# Editing a nanobody against a DUF982 domain

The surface covered by this nanobody is a largely helical face of a DUF982 domain-containing protein from Hyphomicrobiales. It combines exposed leucine, methionine and tyrosine with several acidic side chains.

Target: MSKRYHERWKRPVTVQLPSHGMQIVGSTHDAAECLMELWLPKDTSRAYDEALRVCLAVYDGEEPPEAARSAFVAAAAAAAIPYDQ

Starting nanobody: QVQLQESGGGLVQAGGSLRLSCAASGTIFDINPMGWYRQAPGKQREWVAGITRSGGTIYADFVKGRFTISRDNAKNTVFLQMNSLKPEDTAVYYCNRMTPLGRPSPGPWGKGTQVTVSS

The two are predicted to dock like this:
């Protein structure tokens, strides 16, 4: 099984997190770190859960890396986090 | 302060079942997705299953529907129901907050609970 979680996305996503400032997210690994370590502690949205699920699916080879990018953008949008995609 | 305490392991025949429990501190439990990990002798610790703060569940491929992770918010407890156990499931099982799968969890870790599956 290929571990494509470090594969760079075609375009990174920049998010402005309330407690951690600007983060440049360019891979599934970056997204997972952001979601697991830096994200809003009280976010219980379906979009957050889906983004985490998709990141893990990329680790398992079940989803392409760009799927994690799309899910991550959706999570930022649902949390009203400013982002530039 | 005791942050993570695993229990429920034991010796079971192949095909059998066990239910593991993990008592976690409220600050770990309330703000993190939680996971189960396992470590067999001579191997690296590996992720088994995860549960998000809202209850969404995620499993490693080798689980293949045999294990179910759950949580009880009133008790700050995470569970792992393990069915159809195989000898290759023999390991010490640990709970912790989830971290990205591409790097080792930083800890701290509890003592774990031993699961031994005989053929």
């Amino acid at each position: 099984m290929s571990k494509r979680y470090h594969e760079r996305w075609k375009r990174p996503v920049t998010v402005q997190l309330p407690s951690h400032g600007m983060q440049i997210v360019g891979s599934t690994h970056d997204a997972a770190e952001c979601l697991m370590e830096l994200w809003l502690p009280k976010d219980t949205s379906r979009a957050y859960d889906e983004a985490l699920r998709v990141c893990l699916a990329v680790y398992d080879g079940e989803e392409p890396p760009e799927a994690a990018r799309s899910a991550f953008v959706a999570a930022a949008a649902a949390a009203a986090i400013p982002y530039d995609q | 302060q005791v942050q993570l305490q695993e229990s429920g392991g034991g010796l079971v025949q192949a095909g059998g079942s066990l239910r593991l429990s993990c008592a976690a501190s409220g600050t770990i439990f309330d703000i993190n997705p939680m996971g189960w990990y396992r470590q067999a002798p001579g191997k690296q610790r590996e992720w088994v299953a995860g549960i998000t703060r809202s209850g969404g569940t995620i499993y490693a491929d080798f689980v293949k529907g045999r294990f179910t992770i759950s949580r009880d918010n009133a008790k700050n407890t995470v569970f792992l129901q393990m069915n159809s156990l195989k000898p290759e499931d023999t390991a010490v099982y640990y709970c912790n907050r989830m971290t990205p799968l591409g790097r080792p969890s930083p800890g701290p870790w509890g003592k774990g609970t031993q699961v031994t599956v005989s053929s």

Residues are numbered sequentially along each chain, without an antibody numbering scheme. All structures and outcomes were computed, and none was measured in a laboratory.

Initially, the binder's CDR1 and CDR2 loops lay around target P41, Y48, D49 and L52. Its CDR3 stretched from target E33 and E37 across M36 to L56 and Y59.

## 1. Mutant L101F

The modelled interaction of the L101F mutant kept roughly the starting strength. In CDR3, leucine had rested on target Y59. Phenylalanine also reached target L56, and binder R103 gained a salt bridge to target E37, but without clear benefit. The edit was left out.

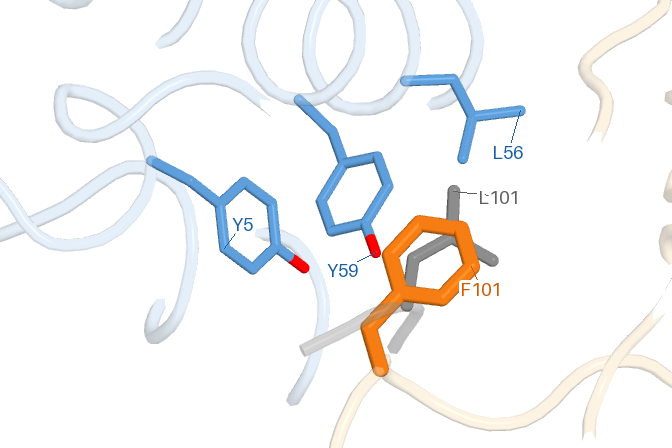
L101F near target Y5, L56 and Y59, with the old side chain gray, the new one orange and target residues blue. Throughout, dashed lines are the polar contacts of just the one model drawn; a bond that most other predictions lack is treated as absent in the text.

## 2. Mutant P100L

With P100L, the binder was expected to bind less tightly. The CDR3 proline had fitted against target A32, E33 and M36, whereas the mutant could not be placed reliably. Proline's compact ring and backbone restraint may both have mattered, and it stayed.

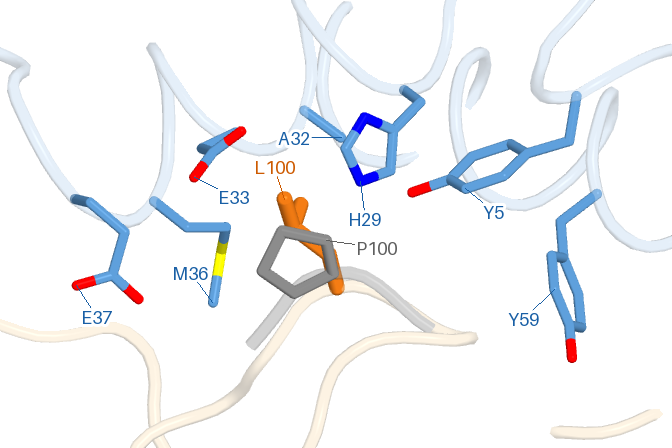
P100L near target A32, E33 and M36.

## 3. Mutant I58E

The edit I58E brought a predicted decline and was discarded. In CDR2, isoleucine had made a hydrophobic contact with target L56. The mutant's position was uncertain, but a carboxylate would be a poor partner for leucine.

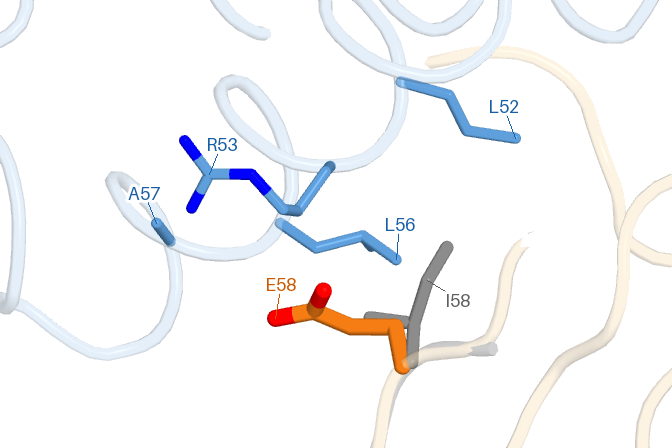
I58E, laid onto the earlier pose, near target L52, R53 and L56.

## 4. Mutant P100I

With P100I installed, the nanobody was predicted to be an inferior binder. No dependable arrangement replaced proline's contacts with target A32, E33 and M36. A second aliphatic substitute had fallen short, suggesting that hydrophobicity alone was insufficient, and proline remained.

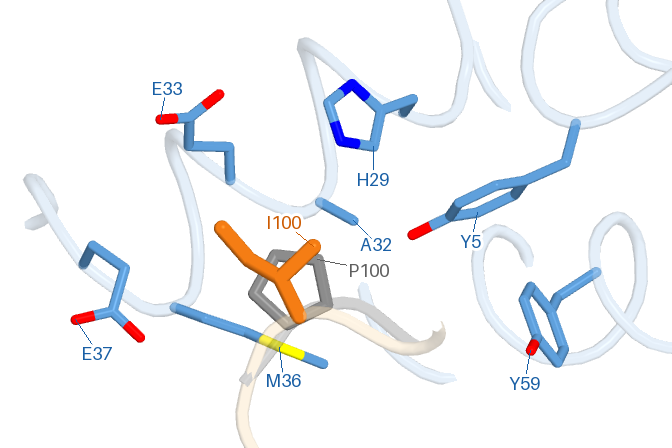
P100I near target A32, E33 and M36.

## 5. Mutant Y59D

Y59D pushed predicted binding downward and was dropped. The binder's CDR2 tyrosine had only grazed target D60, and the mutant had no trustworthy placement. Repulsion between the aspartates was one possibility, though so faint a contact explained little.

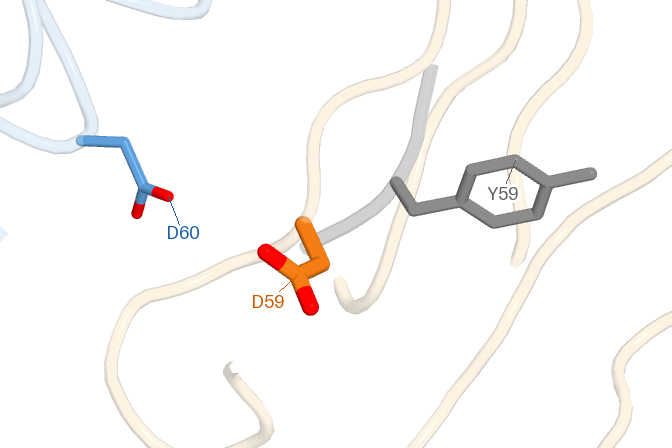
Binder edit Y59D near target D60.

## 6. Mutant P33V

The modelled interaction of the P33V mutant gained strength over the starting design. Both proline and valine at this CDR1 position touched target L52, so the contacts did not explain the gain. Branched valine may have fitted the leucine more closely. This mutant became the best design so far.

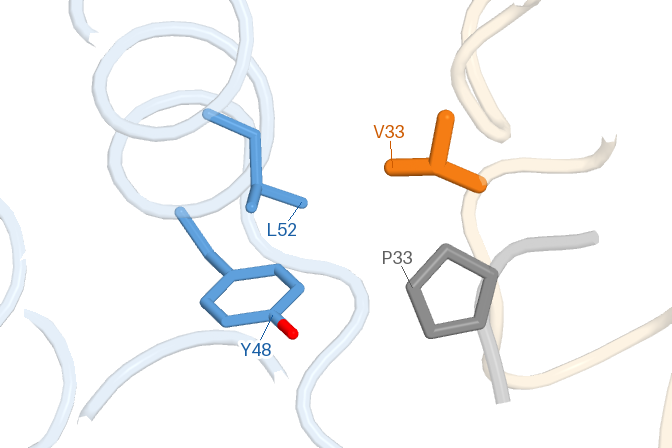
P33V near target Y48 and L52.

## 7. Mutant T99W

With T99W, the binder was expected to bind far less tightly than the best design so far. The CDR3 threonine had just brushed target M36 and E37. The mutant's pose was unresolved, perhaps because the bulky indole lacked room, and threonine stayed.

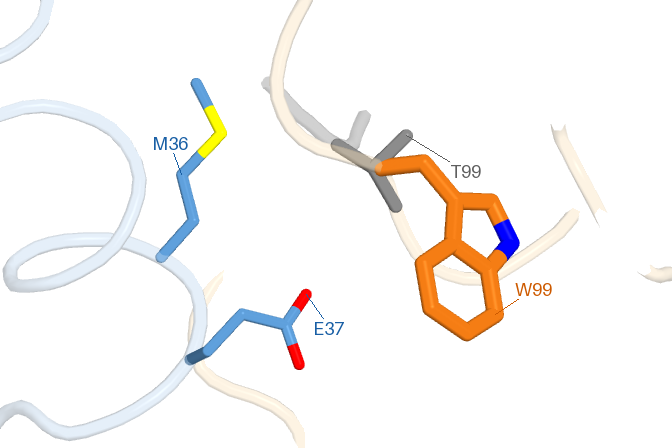
T99W near target M36 and E37.

## 8. Mutant T52N

The edit T52N produced a steep predicted decline and was rejected. The CDR2 threonine had by now only marginal contact with target D49, and the mutant gave no reliable complex. Asparagine's greater polarity or lack of beta branching may have been responsible.

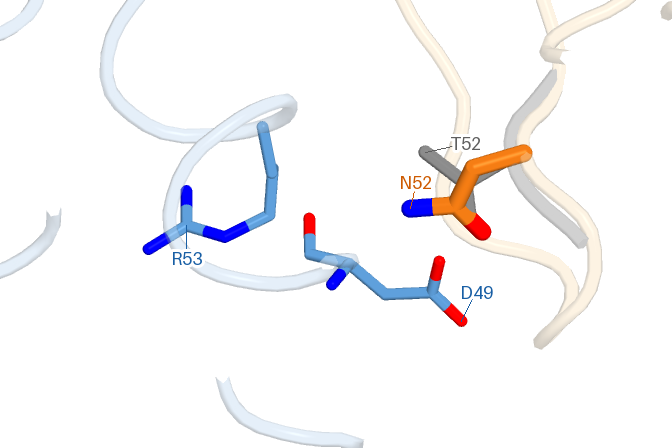
T52N, laid onto the earlier pose, near target D49 and R53.

## 9. Mutant P100L

With P100L installed alongside V33, the nanobody was again predicted to be an inferior binder. Proline had touched target A32, M36 and E37, while leucine met A32 and E33. Binder M98 also lost target L56. A new hydrogen bond from binder N32 to target Y48 and a contact from binder I58 to target R53 evidently did not compensate, so proline was retained.

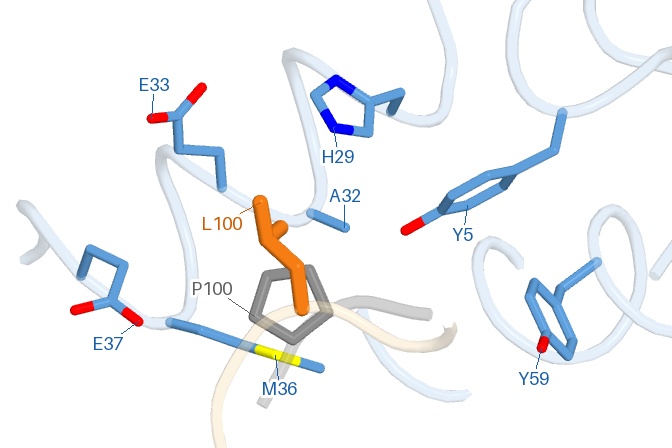
P100L near target A32, E33, M36 and E37.

## 10. Mutant M98E

M98E pushed predicted binding sharply downward and was abandoned. The CDR3 methionine had leaned on target L56, and the mutant could not be positioned with confidence. As at binder position 58, a negative charge probably suited this nonpolar patch poorly.

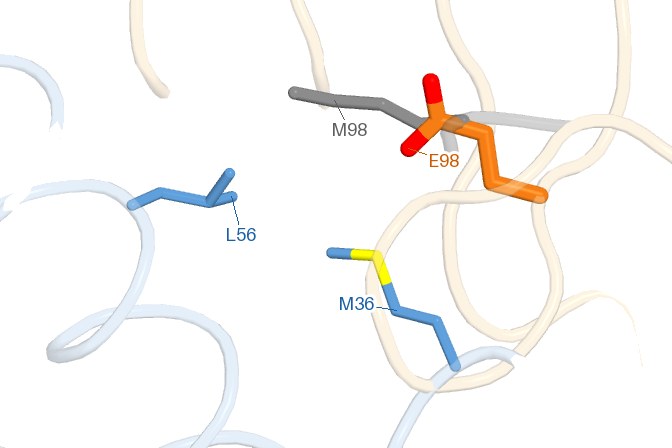
M98E, laid onto the earlier pose, near target M36 and L56.

## 11. Mutant L101F

The modelled interaction of the L101F mutant, now carrying V33, gained strength over the best design so far. Leucine had touched only target Y59, whereas phenylalanine spanned Y5, L56 and Y59, although binder M98 lost target L56. The added aromatic partner, Y5, may explain why a previously neutral edit now helped. F101 was carried forward with V33.

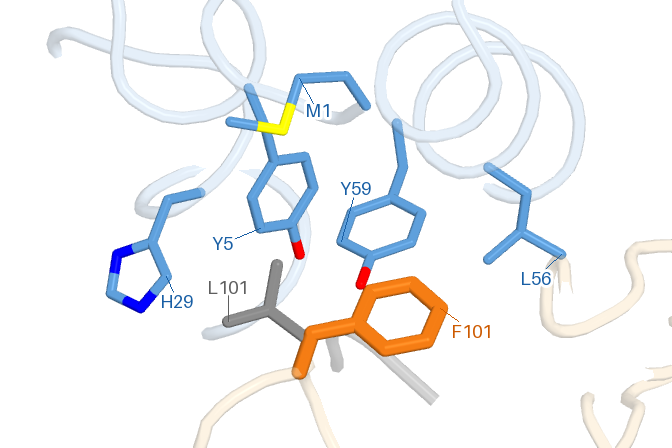
L101F near target Y5, L56 and Y59.

## 12. Mutant V33A

With V33A, the binder was expected to bind much less tightly. Valine had by now bridged target M36 and L52, and the mutant's placement was doubtful. Alanine, smaller than either valine or proline, probably left that hydrophobic space underfilled. Valine stayed.

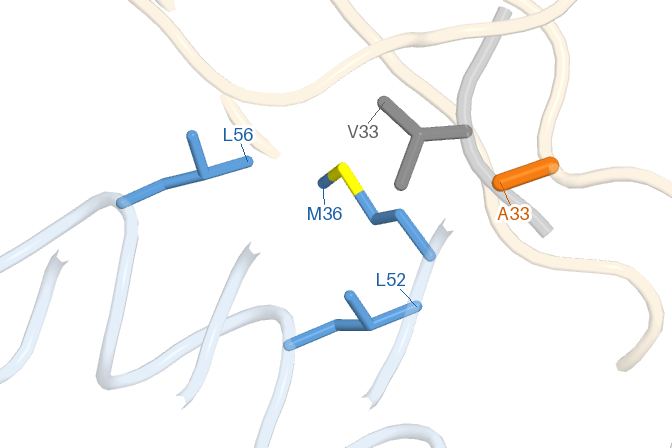
V33A near target M36, L52 and L56.

## 13. Mutant T52I

The edit T52I made essentially no predicted difference and was not adopted. Threonine had skimmed target L52, R53 and L56, while isoleucine settled against R53. Meanwhile, binder F101 lost target L56, and binder R103 lost its salt bridge to target E37. Isoleucine shares threonine's beta branching, which may be why it was tolerated when asparagine was not.

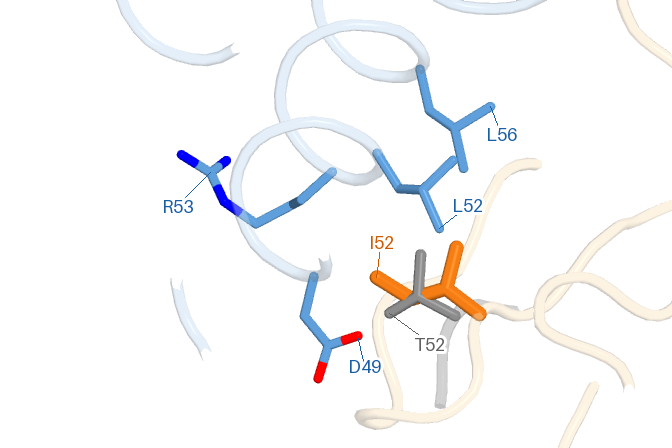
T52I near target D49, L52, R53 and L56.

## 14. Mutant N32P

With N32P installed, the nanobody was predicted to be a far superior binder. The CDR1 asparagine had scarcely reached target Y48, whereas proline sat against it. Binder F29, T52 and R103 also gained contacts with target T44, L52 and E33, respectively. Proline pairs well with aromatic rings and may have steadied the loop. P32 joined V33 and F101 in the best design so far.

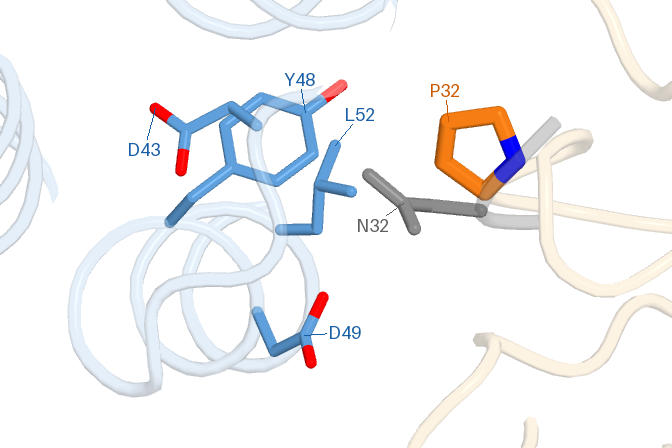
N32P near target Y48, D49 and L52.

## 15. Mutant F101L

F101L left predicted binding about where it was. Leucine kept target Y59 and exchanged Y5 for M1, which binder W47 also reached. Binder S54 and P100 lost target D49 and A32, respectively. The nonpolar contacts with M1 may have offset these losses, but with no gain, phenylalanine remained.

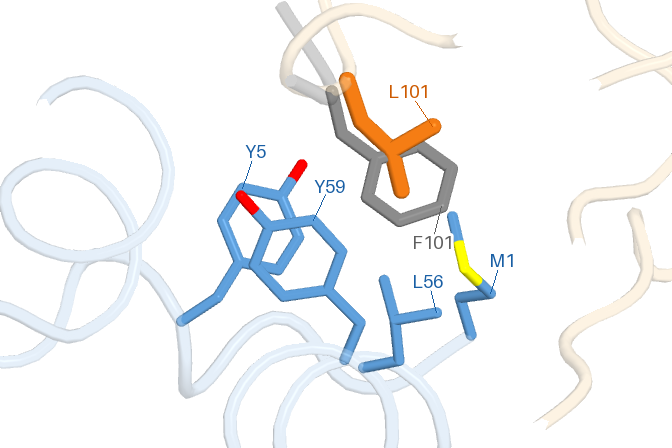
F101L near target M1, Y5 and Y59.

## 16. Mutant F101Y

The modelled interaction of the F101Y mutant lost a great deal of strength, and the edit was declined. Phenylalanine had touched target Y5 and Y59, while tyrosine kept only Y59. Since leucine had managed without Y5, the likelier cause was a hydroxyl that fitted poorly in nonpolar surroundings.

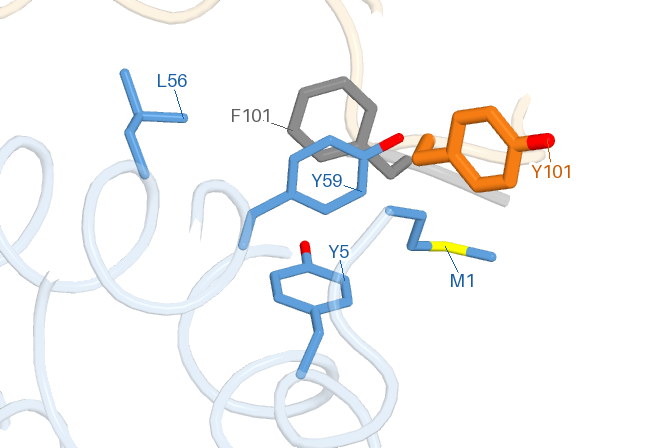
F101Y near target Y5, L56 and Y59.

## 17. Mutant R97I

With R97I, the binder was expected to bind far less tightly, so arginine stayed. This CDR3 residue had formed a salt bridge with target E37, whereas isoleucine made no lasting contact. Binder F29, I58 and K64 also lost target T44, Y59 and D60, respectively, suggesting that the charge pair had helped seat the whole nanobody.

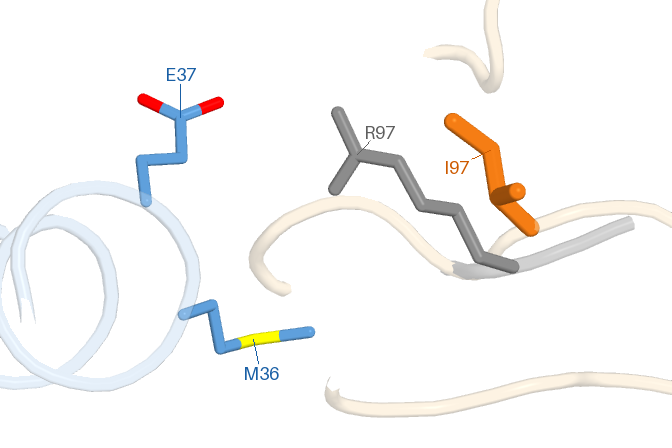
R97I near target M36 and E37.

## 18. Mutant P100K

The edit P100K led to a predicted decline and was set aside. Proline had nestled against target A32, E33, M36 and E37, and lysine instead formed salt bridges with the two glutamates. Binder R53, T99 and F101 gained contacts, but binder T52 and S54 lost theirs, and the bridge from binder R97 to target E37 broke. Lysine apparently competed with R97 while giving up proline's close fit.

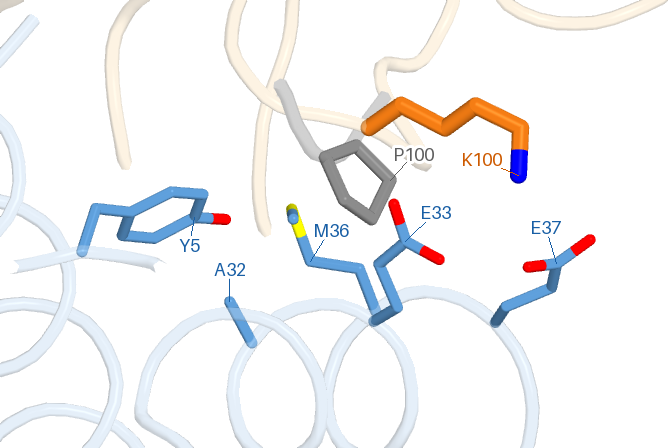
P100K near target A32, E33, M36 and E37.

## What this target wants from a binder

The best design overall carried N32P, P33V and L101F. Its predicted binding was far better than at the start, and its interface was modelled with confidence.

Final nanobody: QVQLQESGGGLVQAGGSLRLSCAASGTIFDIPVMGWYRQAPGKQREWVAGITRSGGTIYADFVKGRFTISRDNAKNTVFLQMNSLKPEDTAVYYCNRMTPFGRPSPGPWGKGTQVTVSS

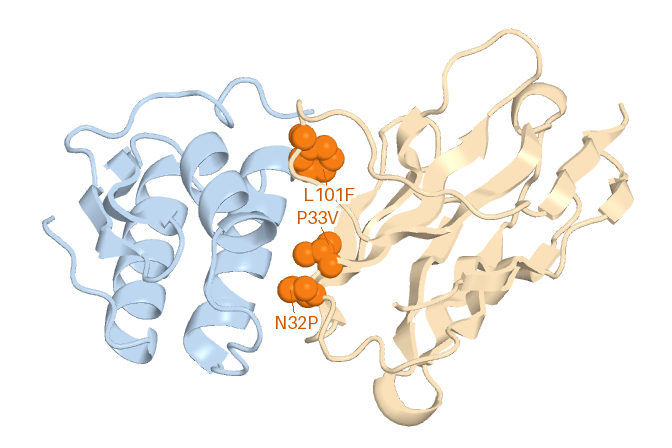
The final complex, with the target pale blue, the binder pale orange and side chains that differ from the start as orange spheres.

The predictions favored closely fitted nonpolar side chains across the middle of the site: binder P32 on target Y48, V33 between target M36 and L52, M98 on target M36, and I58 on target L56 and Y59. Binder position 101, beside target Y5 and Y59, suited phenylalanine or leucine. At binder position 100, proline outperformed every replacement tried against the target helix from A32 to E37, and position 52 accepted beta-branched threonine or isoleucine.

Among charged residues, the predictions most clearly favored keeping binder R97 paired with target E37. The final model also paired binder D30, R53, K64 and R103 with target K42, D49, D60 and E33, respectively, though those residues were never edited.

The predictions disfavored acidic residues at binder positions 58, 59 and 98, alanine at 33, asparagine at 52, tryptophan at 99 and tyrosine at 101. They also argued against adding a salt bridge at the expense of a snug fit and an existing charge pair.